Target, Trafficking protein particle complex subunit from Tubulinosematidae: MIIQFFVVNKSGGLIYKYERSSNTPINKLLVLSSTIYSLCTMYDNLFPSQNSLDIKQAIRLNNKVITFYKSPSGVSFVFVATEPCYNIIKVVYQMYSNFVAKDPFYEVDMPIKNDLFNPEPFFNELL
Starting binder, a nanobody numbered sequentially along its chain: QVQLVETGGGLVQAGGSLRLSCAASGRDFILYPIAWFRQAPGTEREFVALILGPDHTRYADSVKGRFVISRDNDKNMAYLQMNSLKSEDTAIYYCGAVYVGRYGPRRDPSTYSYWGQGTQVTVSS

Predicted structure:
Amino acid sequence: MIIQFFVVNKSGGLIYKYERSSNTPINKLLVLSSTIYSLCTMYDNLFPSQNSLDIKQAIRLNNKVITFYKSPSGVSFVFVATEPCYNIIKVVYQMYSNFVAKDPFYEVDMPIKNDLFNPEPFFNELL
Amino acid sequence: QVQLVETGGGLVQAGGSLRLSCAASGRDFILYPIAWFRQAPGTEREFVALILGPDHTRYADSVKGRFVISRDNDKNMAYLQMNSLKSEDTAIYYCGAVYVGRYGPRRDPSTYSYWGQGTQVTVSS
């Protein structure tokens, strides 16, 4: 079950967010996403993935699993879930690559505004 | 745009096995959930199985434990392995595809944007 999902730019800025059931206040959500991003960055420094989707990166914290991927451009895709999300990341990264990274009107590191980047129906099917 | 072609249908005795294939053309196959539906004469299309990703599958109750859906994203293929076939499994089988970002219940045929032409499966007693 996916609880939260974040896309974080190379500077640690939150550019996309999803929460299954919560409506966390934005100031707390920014702190949470930045903290998780820092944790994922430290993990990658200790156990480098070299930006490979084939290298499985996950951090287990109590009854939650943080699964993450950092793209070559420094964009991080972070799932907070009850189980690892390795295959889910591949789908979401392909969606980002096609509809955000290749969009000539997208300004790098800005919040994602393309309606075709829409992973939520996929997440709802994973209930 | 995605084009789908089913193959592997045929005549098989009850208790036998058959493997259906769904070949997809088009880019970014990984972004398209694939489902199998079936239609017997005089009925509406009935949900059989769907695959969202390699570890995310759903089955109709009538086929659980007998059918296995899978996909190979490198080959743009989806498969339906049908075991322990019964006469009530006789139908035209269709594969359908839908963009992963589209809302709608995945067990409902109206959610799917792309369809193959179907392949006949006939189970003799």

Every structure and every verdict on binding below comes from computation; nothing here has been measured in a laboratory.

The first mutant carries L52I, a substitution in CDR2 of the binder. It is a better predicted binder than the starting design, and so becomes the incumbent. Leu52 sits against the target's Phe122 and Glu125, and Ile52 rests on the same two residues. The swap keeps the side chain greasy and the same size, changing only where it branches. Since the listed contacts are identical before and after, they do not account for the predicted gain.

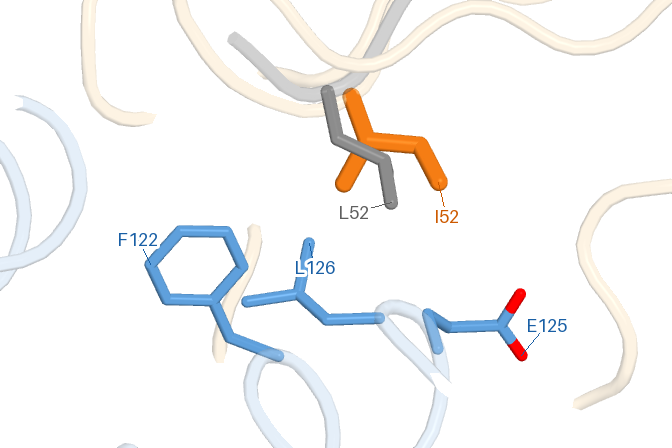
L52I in close-up, with the old side chain in gray, the new one in orange, and the target's Phe122, Glu125 and Leu126 in blue. Throughout, dashed lines are the polar contacts of just the one model drawn; the description keeps to bonds found in a majority of the models.

The next mutant tries P54T, also in CDR2. As a predicted binder it is neither better nor poorer than the incumbent, which stays in place. Pro54 lies against the target's Asn87, a contact of shape alone. Thr54 gives that up and forms a hydrogen bond to the same Asn87, while the binder's Tyr99 picks up a contact with the target's Leu116. Perhaps a polar partner for a polar asparagine simply offsets the packing that is lost.

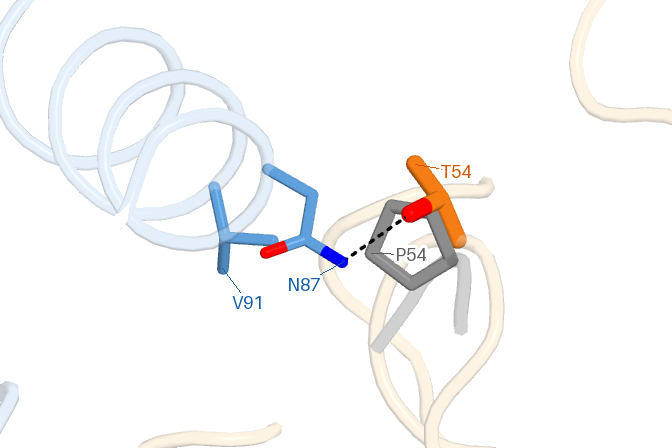
P54T in close-up, with the target's Asn87 and Val91.

Attention moves to CDR3 with the substitution G101L. This mutant is a far poorer predicted binder, and the incumbent is kept. Gly101 has no side chain to offer; its contribution is a hydrogen bond from its own backbone to the target's Asn118. With Leu101 the modelling no longer settles on a placement it can trust, so no new contacts can be read with confidence. A likely reason is bulk: leucine needs room at a point where glycine lets the two chains come close.

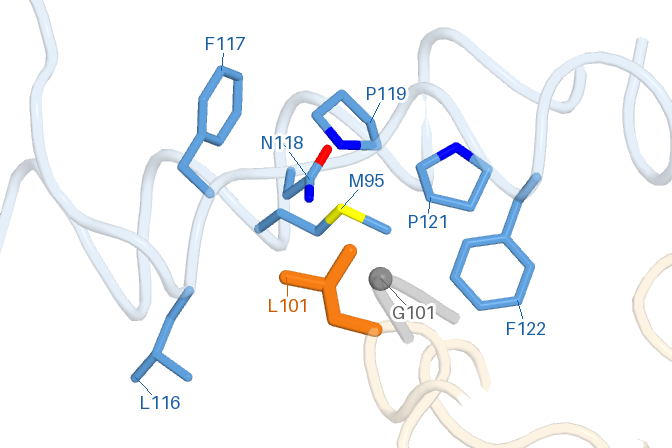
G101L in close-up, with target residues including Leu116, Asn118, Pro121 and Phe122.

Another CDR3 mutant carries Y99I. It too is a far poorer predicted binder, and the incumbent stands. Tyr99 does two jobs: its ring lies against the target's Phe99, and its side chain hydrogen-bonds to the backbone of the target's Leu116. After the change, the predicted complex loses its reliable arrangement. Isoleucine is greasy, but it has neither an aromatic ring nor a hydroxyl group, so it probably cannot take over either job.

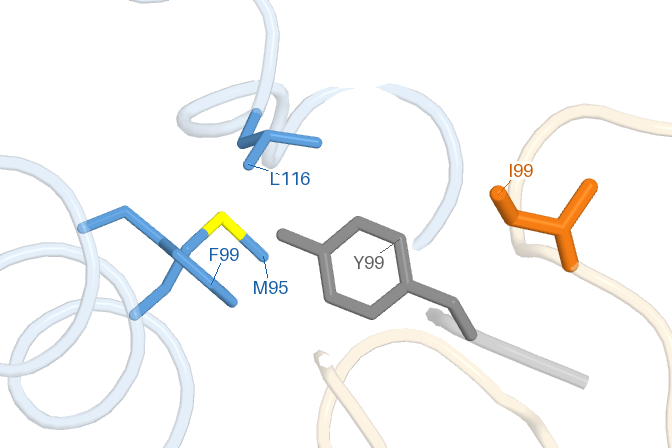
Y99I in close-up, with the target's Met95, Phe99 and Leu116.

Back in CDR2, a mutant takes the substitution G53L. It is a better predicted binder than the incumbent and replaces it. Gly53 does little more than graze the target's Phe122. Leu53 reaches Asn87, Phe122 and Leu126, and the binder's Tyr99 gains a contact with the target's Met95. There is a cost, as the neighboring Pro54 and Asp55 give up their contacts with Asn87, the latter a hydrogen bond. The new greasy surface against Phe122 and Leu126 plausibly outweighs that loss.

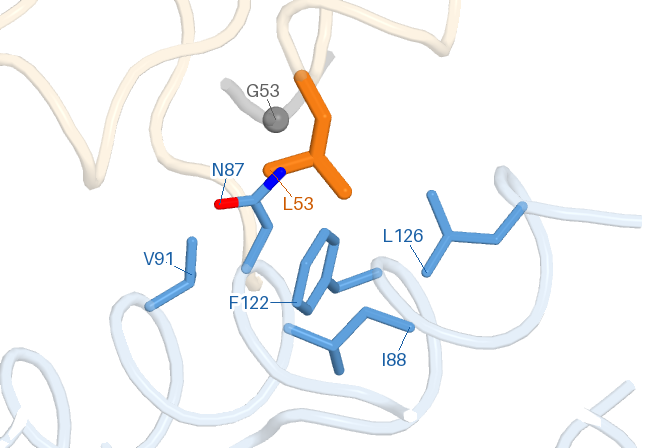
G53L in close-up, with the target's Asn87, Ile88, Val91, Phe122 and Leu126.

A triple mutant, L31Y/R58Q/V100P, changes one residue in each of the three binding loops. It is a much poorer predicted binder, so the incumbent with Leu53 remains. Leu31 touches the target's Val91, Gln94 and Met95, whereas Tyr31 touches Lys90 and Val91. Pro100 actually reaches more of the target than Val100, adding Val91 and Met95 to Phe122. Arg58, however, has a salt bridge with the target's Glu125 and a hydrogen bond to that residue's backbone, and Gln58 keeps no lasting contact. Ile30 also loses Lys90 and Val91, and Tyr103 loses its hydrogen bond to Glu120. An uncharged glutamine cannot form a salt bridge, which may contribute, but the three substitutions come together and their shares cannot be separated.

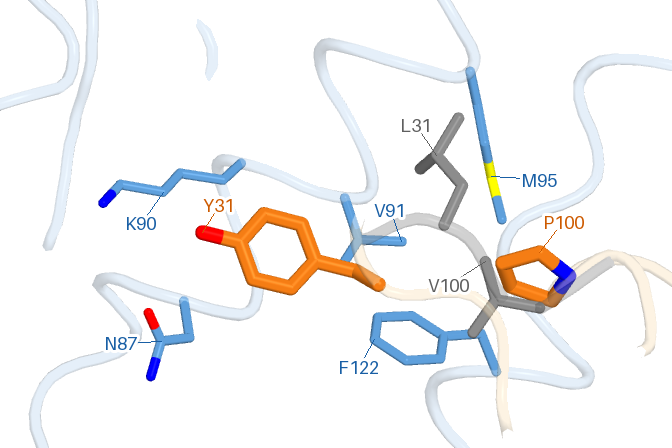
L31Y and V100P in close-up, the old binder laid onto the new pose, with the target's Asn87, Lys90, Val91, Met95 and Phe122.

Another triple mutant combines D28K in CDR1, H56W in CDR2 and Y103E in CDR3. It is a far poorer predicted binder, and the incumbent is unchanged. Asp28 hydrogen-bonds to the target's Gln94 and Asn98; Lys28 holds only Asn98. His56 rests on Leu126, while the larger Trp56 lies over Asn87, Ile88 and Val91. Glu103 still touches Pro121 but lacks the hydrogen bond that Tyr103 makes to Glu120. The whole binder shifts on the target, and Ile30 loses Lys90 and Val91. Putting a negative glutamate near the target's negative Glu120 looks unfavorable, though no single substitution here can be held responsible.

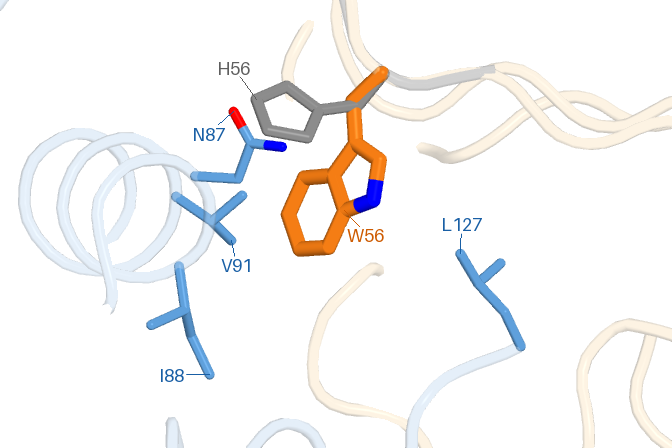
H56W in close-up, the old binder laid onto the new pose, with the target's Asn87, Ile88, Val91 and Leu127.

In CDR1, a mutant tests D28Y alone. It is a poorer predicted binder, by a clear but not drastic margin, and the incumbent stays. On paper the tyrosine looks well placed: it packs against the target's Gln94 and Asn98 and hydrogen-bonds to Asn98 and Lys102. What disappears is the aspartate's hydrogen bond to Gln94. More contact does not mean tighter predicted binding here, and the contacts do not explain why.

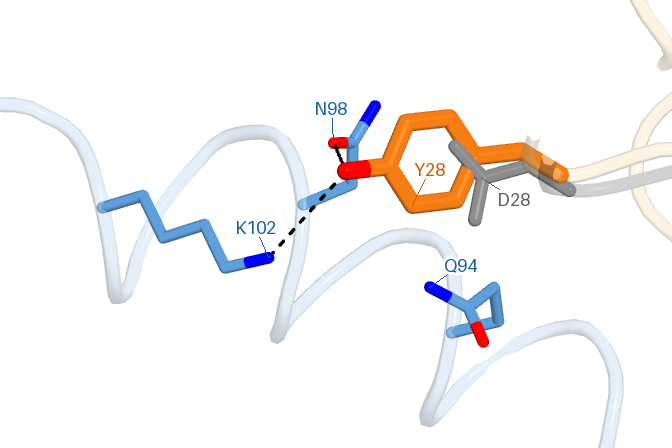
D28Y in close-up, with the target's Gln94, Asn98 and Lys102.

The substitution V100E puts an acid into CDR3. The mutant is a far poorer predicted binder, and the incumbent holds. Val100 is a small greasy side chain resting on the target's Phe122. With Glu100 in its place, the model gives no dependable pose. The probable trouble is a negative charge placed where the surroundings include the greasy Val91, Met95 and Phe122, which offer it no partner.

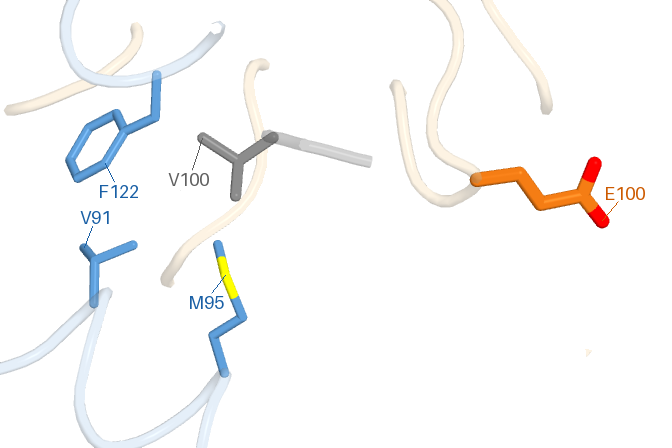
V100E in close-up, the variant laid onto the earlier design's pose, with the target's Val91, Met95 and Phe122.

The same position is tried again with V100N. This mutant is on a par with the incumbent as a predicted binder, and is not carried forward. Asn100 still lies against Phe122, and a hydrogen bond now runs between the backbones of the two residues. Asparagine is polar but uncharged and not much larger than valine. Set beside V100E, this suggests that the position tolerates polarity better than charge.

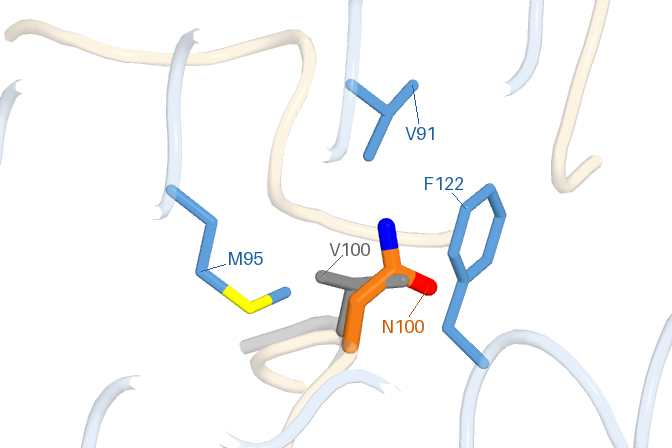
V100N in close-up, with the target's Val91, Met95 and Phe122.

A further triple mutant carries P33N in CDR1 with P105N and S110K in CDR3. It is a better predicted binder than the incumbent and takes its place. None of the three original residues has a lasting contact with the target, and the new ones add almost nothing directly: Asn33 just brushes Glu125, while Asn105 and Lys110 stay clear. The one other change is that Ile52 now also reaches Leu126. These contacts are too slight to explain the gain, and because the substitutions arrive together, none can be singled out.

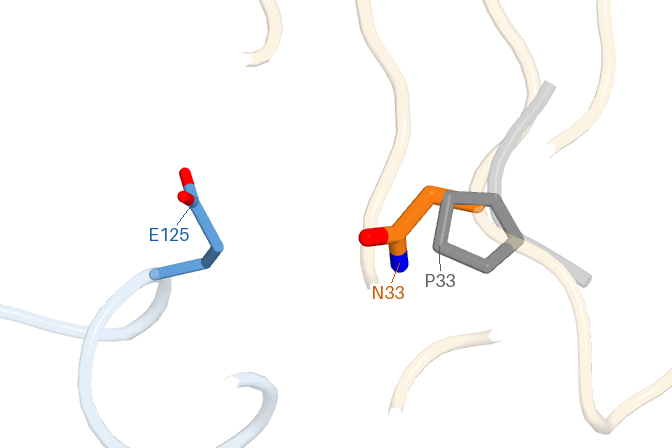
P33N in close-up, with the target's Glu125.

The mutant D28Y/L31Y/Y99S changes two CDR1 residues and one in CDR3. It is a far poorer predicted binder, so the incumbent with Asn33, Asn105 and Lys110 stays. The original residues cover a connected patch: Asp28 bonds to Gln94 and Asn98, Leu31 packs against Val91, Gln94 and Met95, and Tyr99 covers Met95 and Phe99 while bonding to the backbone of Leu116. With all three replaced, no trustworthy pose emerges. Serine is too small to supply the ring of Tyr99, which fits the result of Y99I, but the blame cannot be divided among the three.

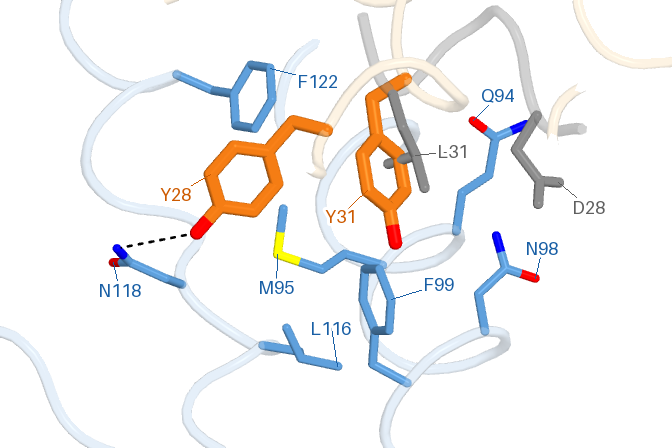
L31Y and D28Y in close-up, with target residues including Gln94, Met95, Asn98 and Phe99.

The mutant I30F/L50F/R106I touches CDR1, CDR2 and CDR3 at once. It is a much poorer predicted binder, and the incumbent remains. Ile30 packs against the target's Lys90, Val91 and Gln94; Leu50 only grazes Glu125; Arg106 lies along Glu125. After the changes the predicted placement becomes unreliable. Two larger aromatic rings may crowd the interface, and isoleucine lacks the positive charge that suits arginine to an acidic neighbor, yet the trial cannot say which matters most.

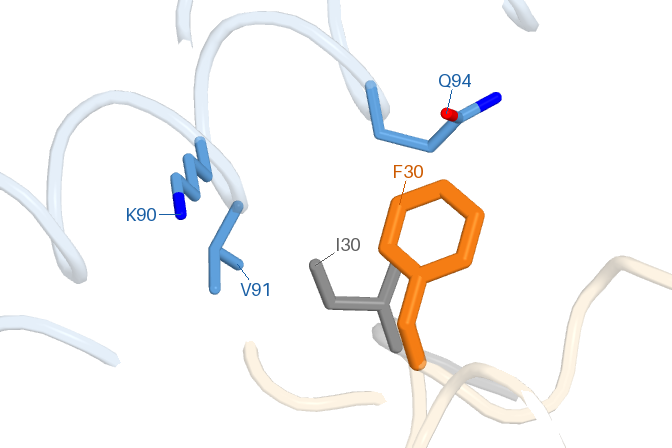
I30F in close-up, the variant laid onto the earlier design's pose, with the target's Lys90, Val91 and Gln94.

I30L tests a gentler change at the same CDR1 position. Even so, the mutant is a far poorer predicted binder, and the incumbent is kept. Leu30 still packs against Lys90 and Val91 but loses Gln94. Farther away, Arg58 loses both its packing against Glu125 and its salt bridge with it. Leucine matches isoleucine in size and greasiness, so the difference probably lies in the shape of the side chain.

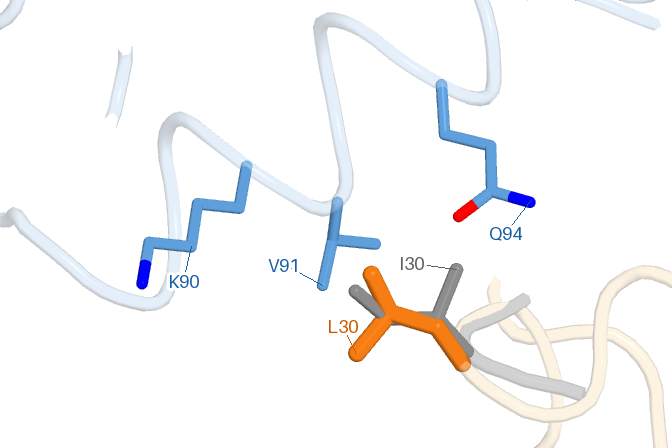
I30L in close-up, with the target's Lys90, Val91 and Gln94.

In CDR2, the next mutant carries D55T. It is an equal of the incumbent as a predicted binder, so nothing changes hands. Asp55 has only a glancing contact with the target's Asn87, and Thr55 has no lasting one. Arg58 stops packing against Glu125 but keeps its salt bridge. A residue that contributes so little can plausibly be exchanged at little cost.

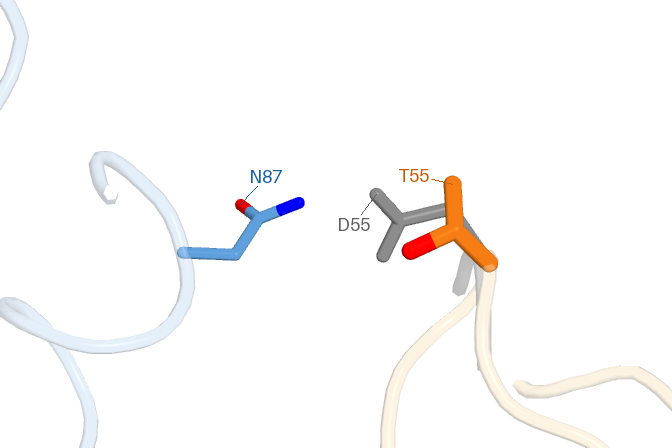
D55T in close-up, with the target's Asn87.

L50I is another substitution in CDR2 that keeps the side chain greasy and equal in size. The mutant is a far poorer predicted binder, and the incumbent stays. Leu50 merely skims the target's Glu125, yet with Ile50 the model cannot place the binder with confidence. So small a contact does not explain so large a drop.

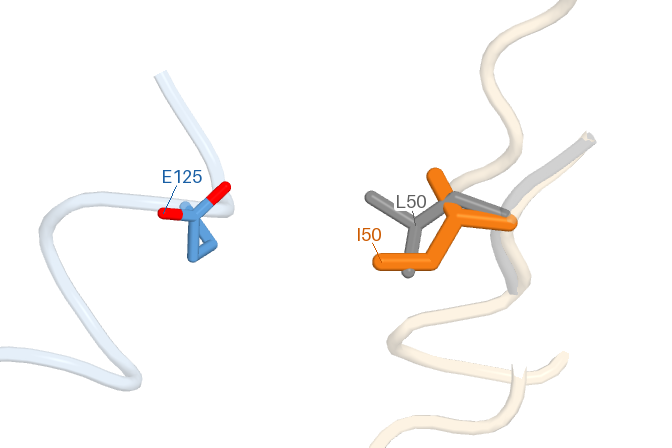
L50I in close-up, the variant laid onto the earlier design's pose, with the target's Glu125.

G101I returns to the CDR3 glycine. The mutant is a far poorer predicted binder, and the incumbent is retained. Gly101 again supplies its backbone hydrogen bond to the target's Asn118, and with Ile101 the pose is no longer dependable. As with G101L, the likeliest problem is a bulky side chain where there is little space.

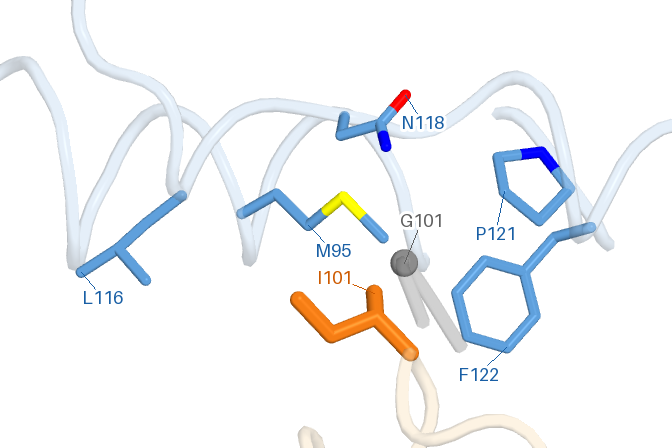
G101I in close-up, with target residues including Leu116, Asn118, Pro121 and Phe122.

L53I tests a different branching pattern at CDR2 position 53. This mutant is a far poorer predicted binder, and the incumbent keeps its place. Leu53 packs against Asn87, Phe122 and Leu126, whereas Ile53 yields no reliable pose. Both are greasy and equal in size, so side-chain shape is the probable difference. The neighboring L52I shows the opposite preference, so the lesson belongs to the position, not to the residue type.

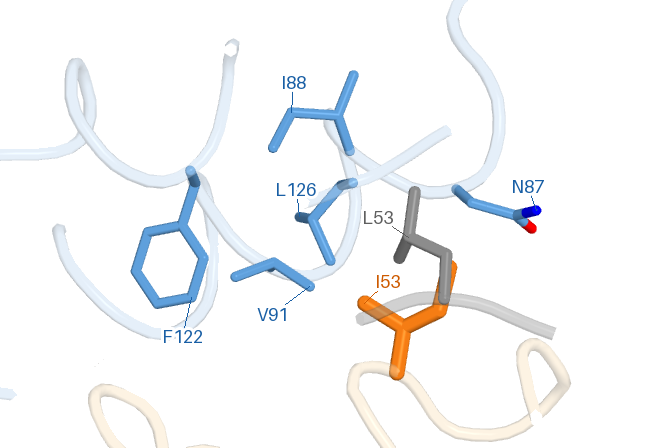
L53I in close-up, with the target's Asn87, Ile88, Val91, Phe122 and Leu126.

The best design overall is therefore the incumbent carrying L52I, G53L and P33N/P105N/S110K, a far better predicted binder than the starting nanobody: QVQLVETGGGLVQAGGSLRLSCAASGRDFILYNIAWFRQAPGTEREFVALIILPDHTRYADSVKGRFVISRDNDKNMAYLQMNSLKSEDTAIYYCGAVYVGRYGNRRDPKTYSYWGQGTQVTVSS

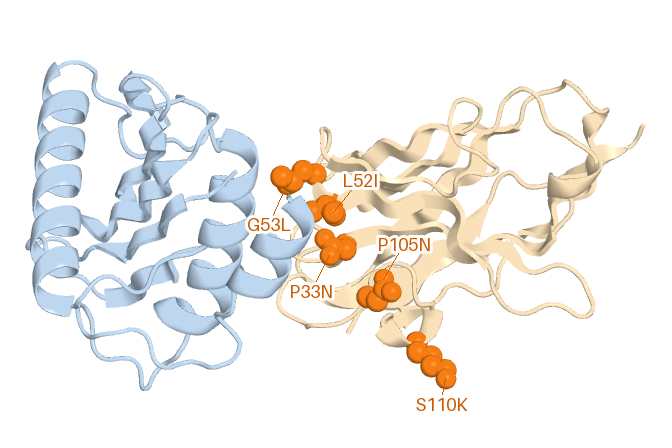
The whole final complex, with the target in pale blue, the binder in pale orange, and the side chains that differ from the start as orange spheres.

What this target wants, as far as the predictions go, is a greasy core with well-placed polar contacts around it. In CDR2, they favor isoleucine at 52 and leucine at 53, against the target's Phe122 and Leu126. In CDR1, they favor isoleucine at 30, where even leucine costs a great deal, and aspartate at 28, bonded to Gln94 and Asn98. Leucine at 31 packs well, but its replacements are tried only in company. Leucine at 50 is also best kept, for reasons the contacts do not reveal.

In CDR3, position 99 calls for a tyrosine, with its ring near Met95 and Phe99 and its hydroxyl group available for hydrogen bonding. Position 101 calls for glycine; both bulky replacements fare badly. Position 100 accepts valine or asparagine but not glutamate. The target's Glu125 makes arginine a sensible choice at 58 and 106, and Tyr103 suits Glu120 and Pro121, though these three are changed only alongside other residues. Positions 54 and 55 look permissive to threonine. The gain from the changes at 33, 105 and 110 belongs to the set until each is tested alone. Above all, the predictions advise against adding bulk at 101 or negative charge at 100, and against assuming that similar greasy residues are interchangeable or that more contacts mean a better binder.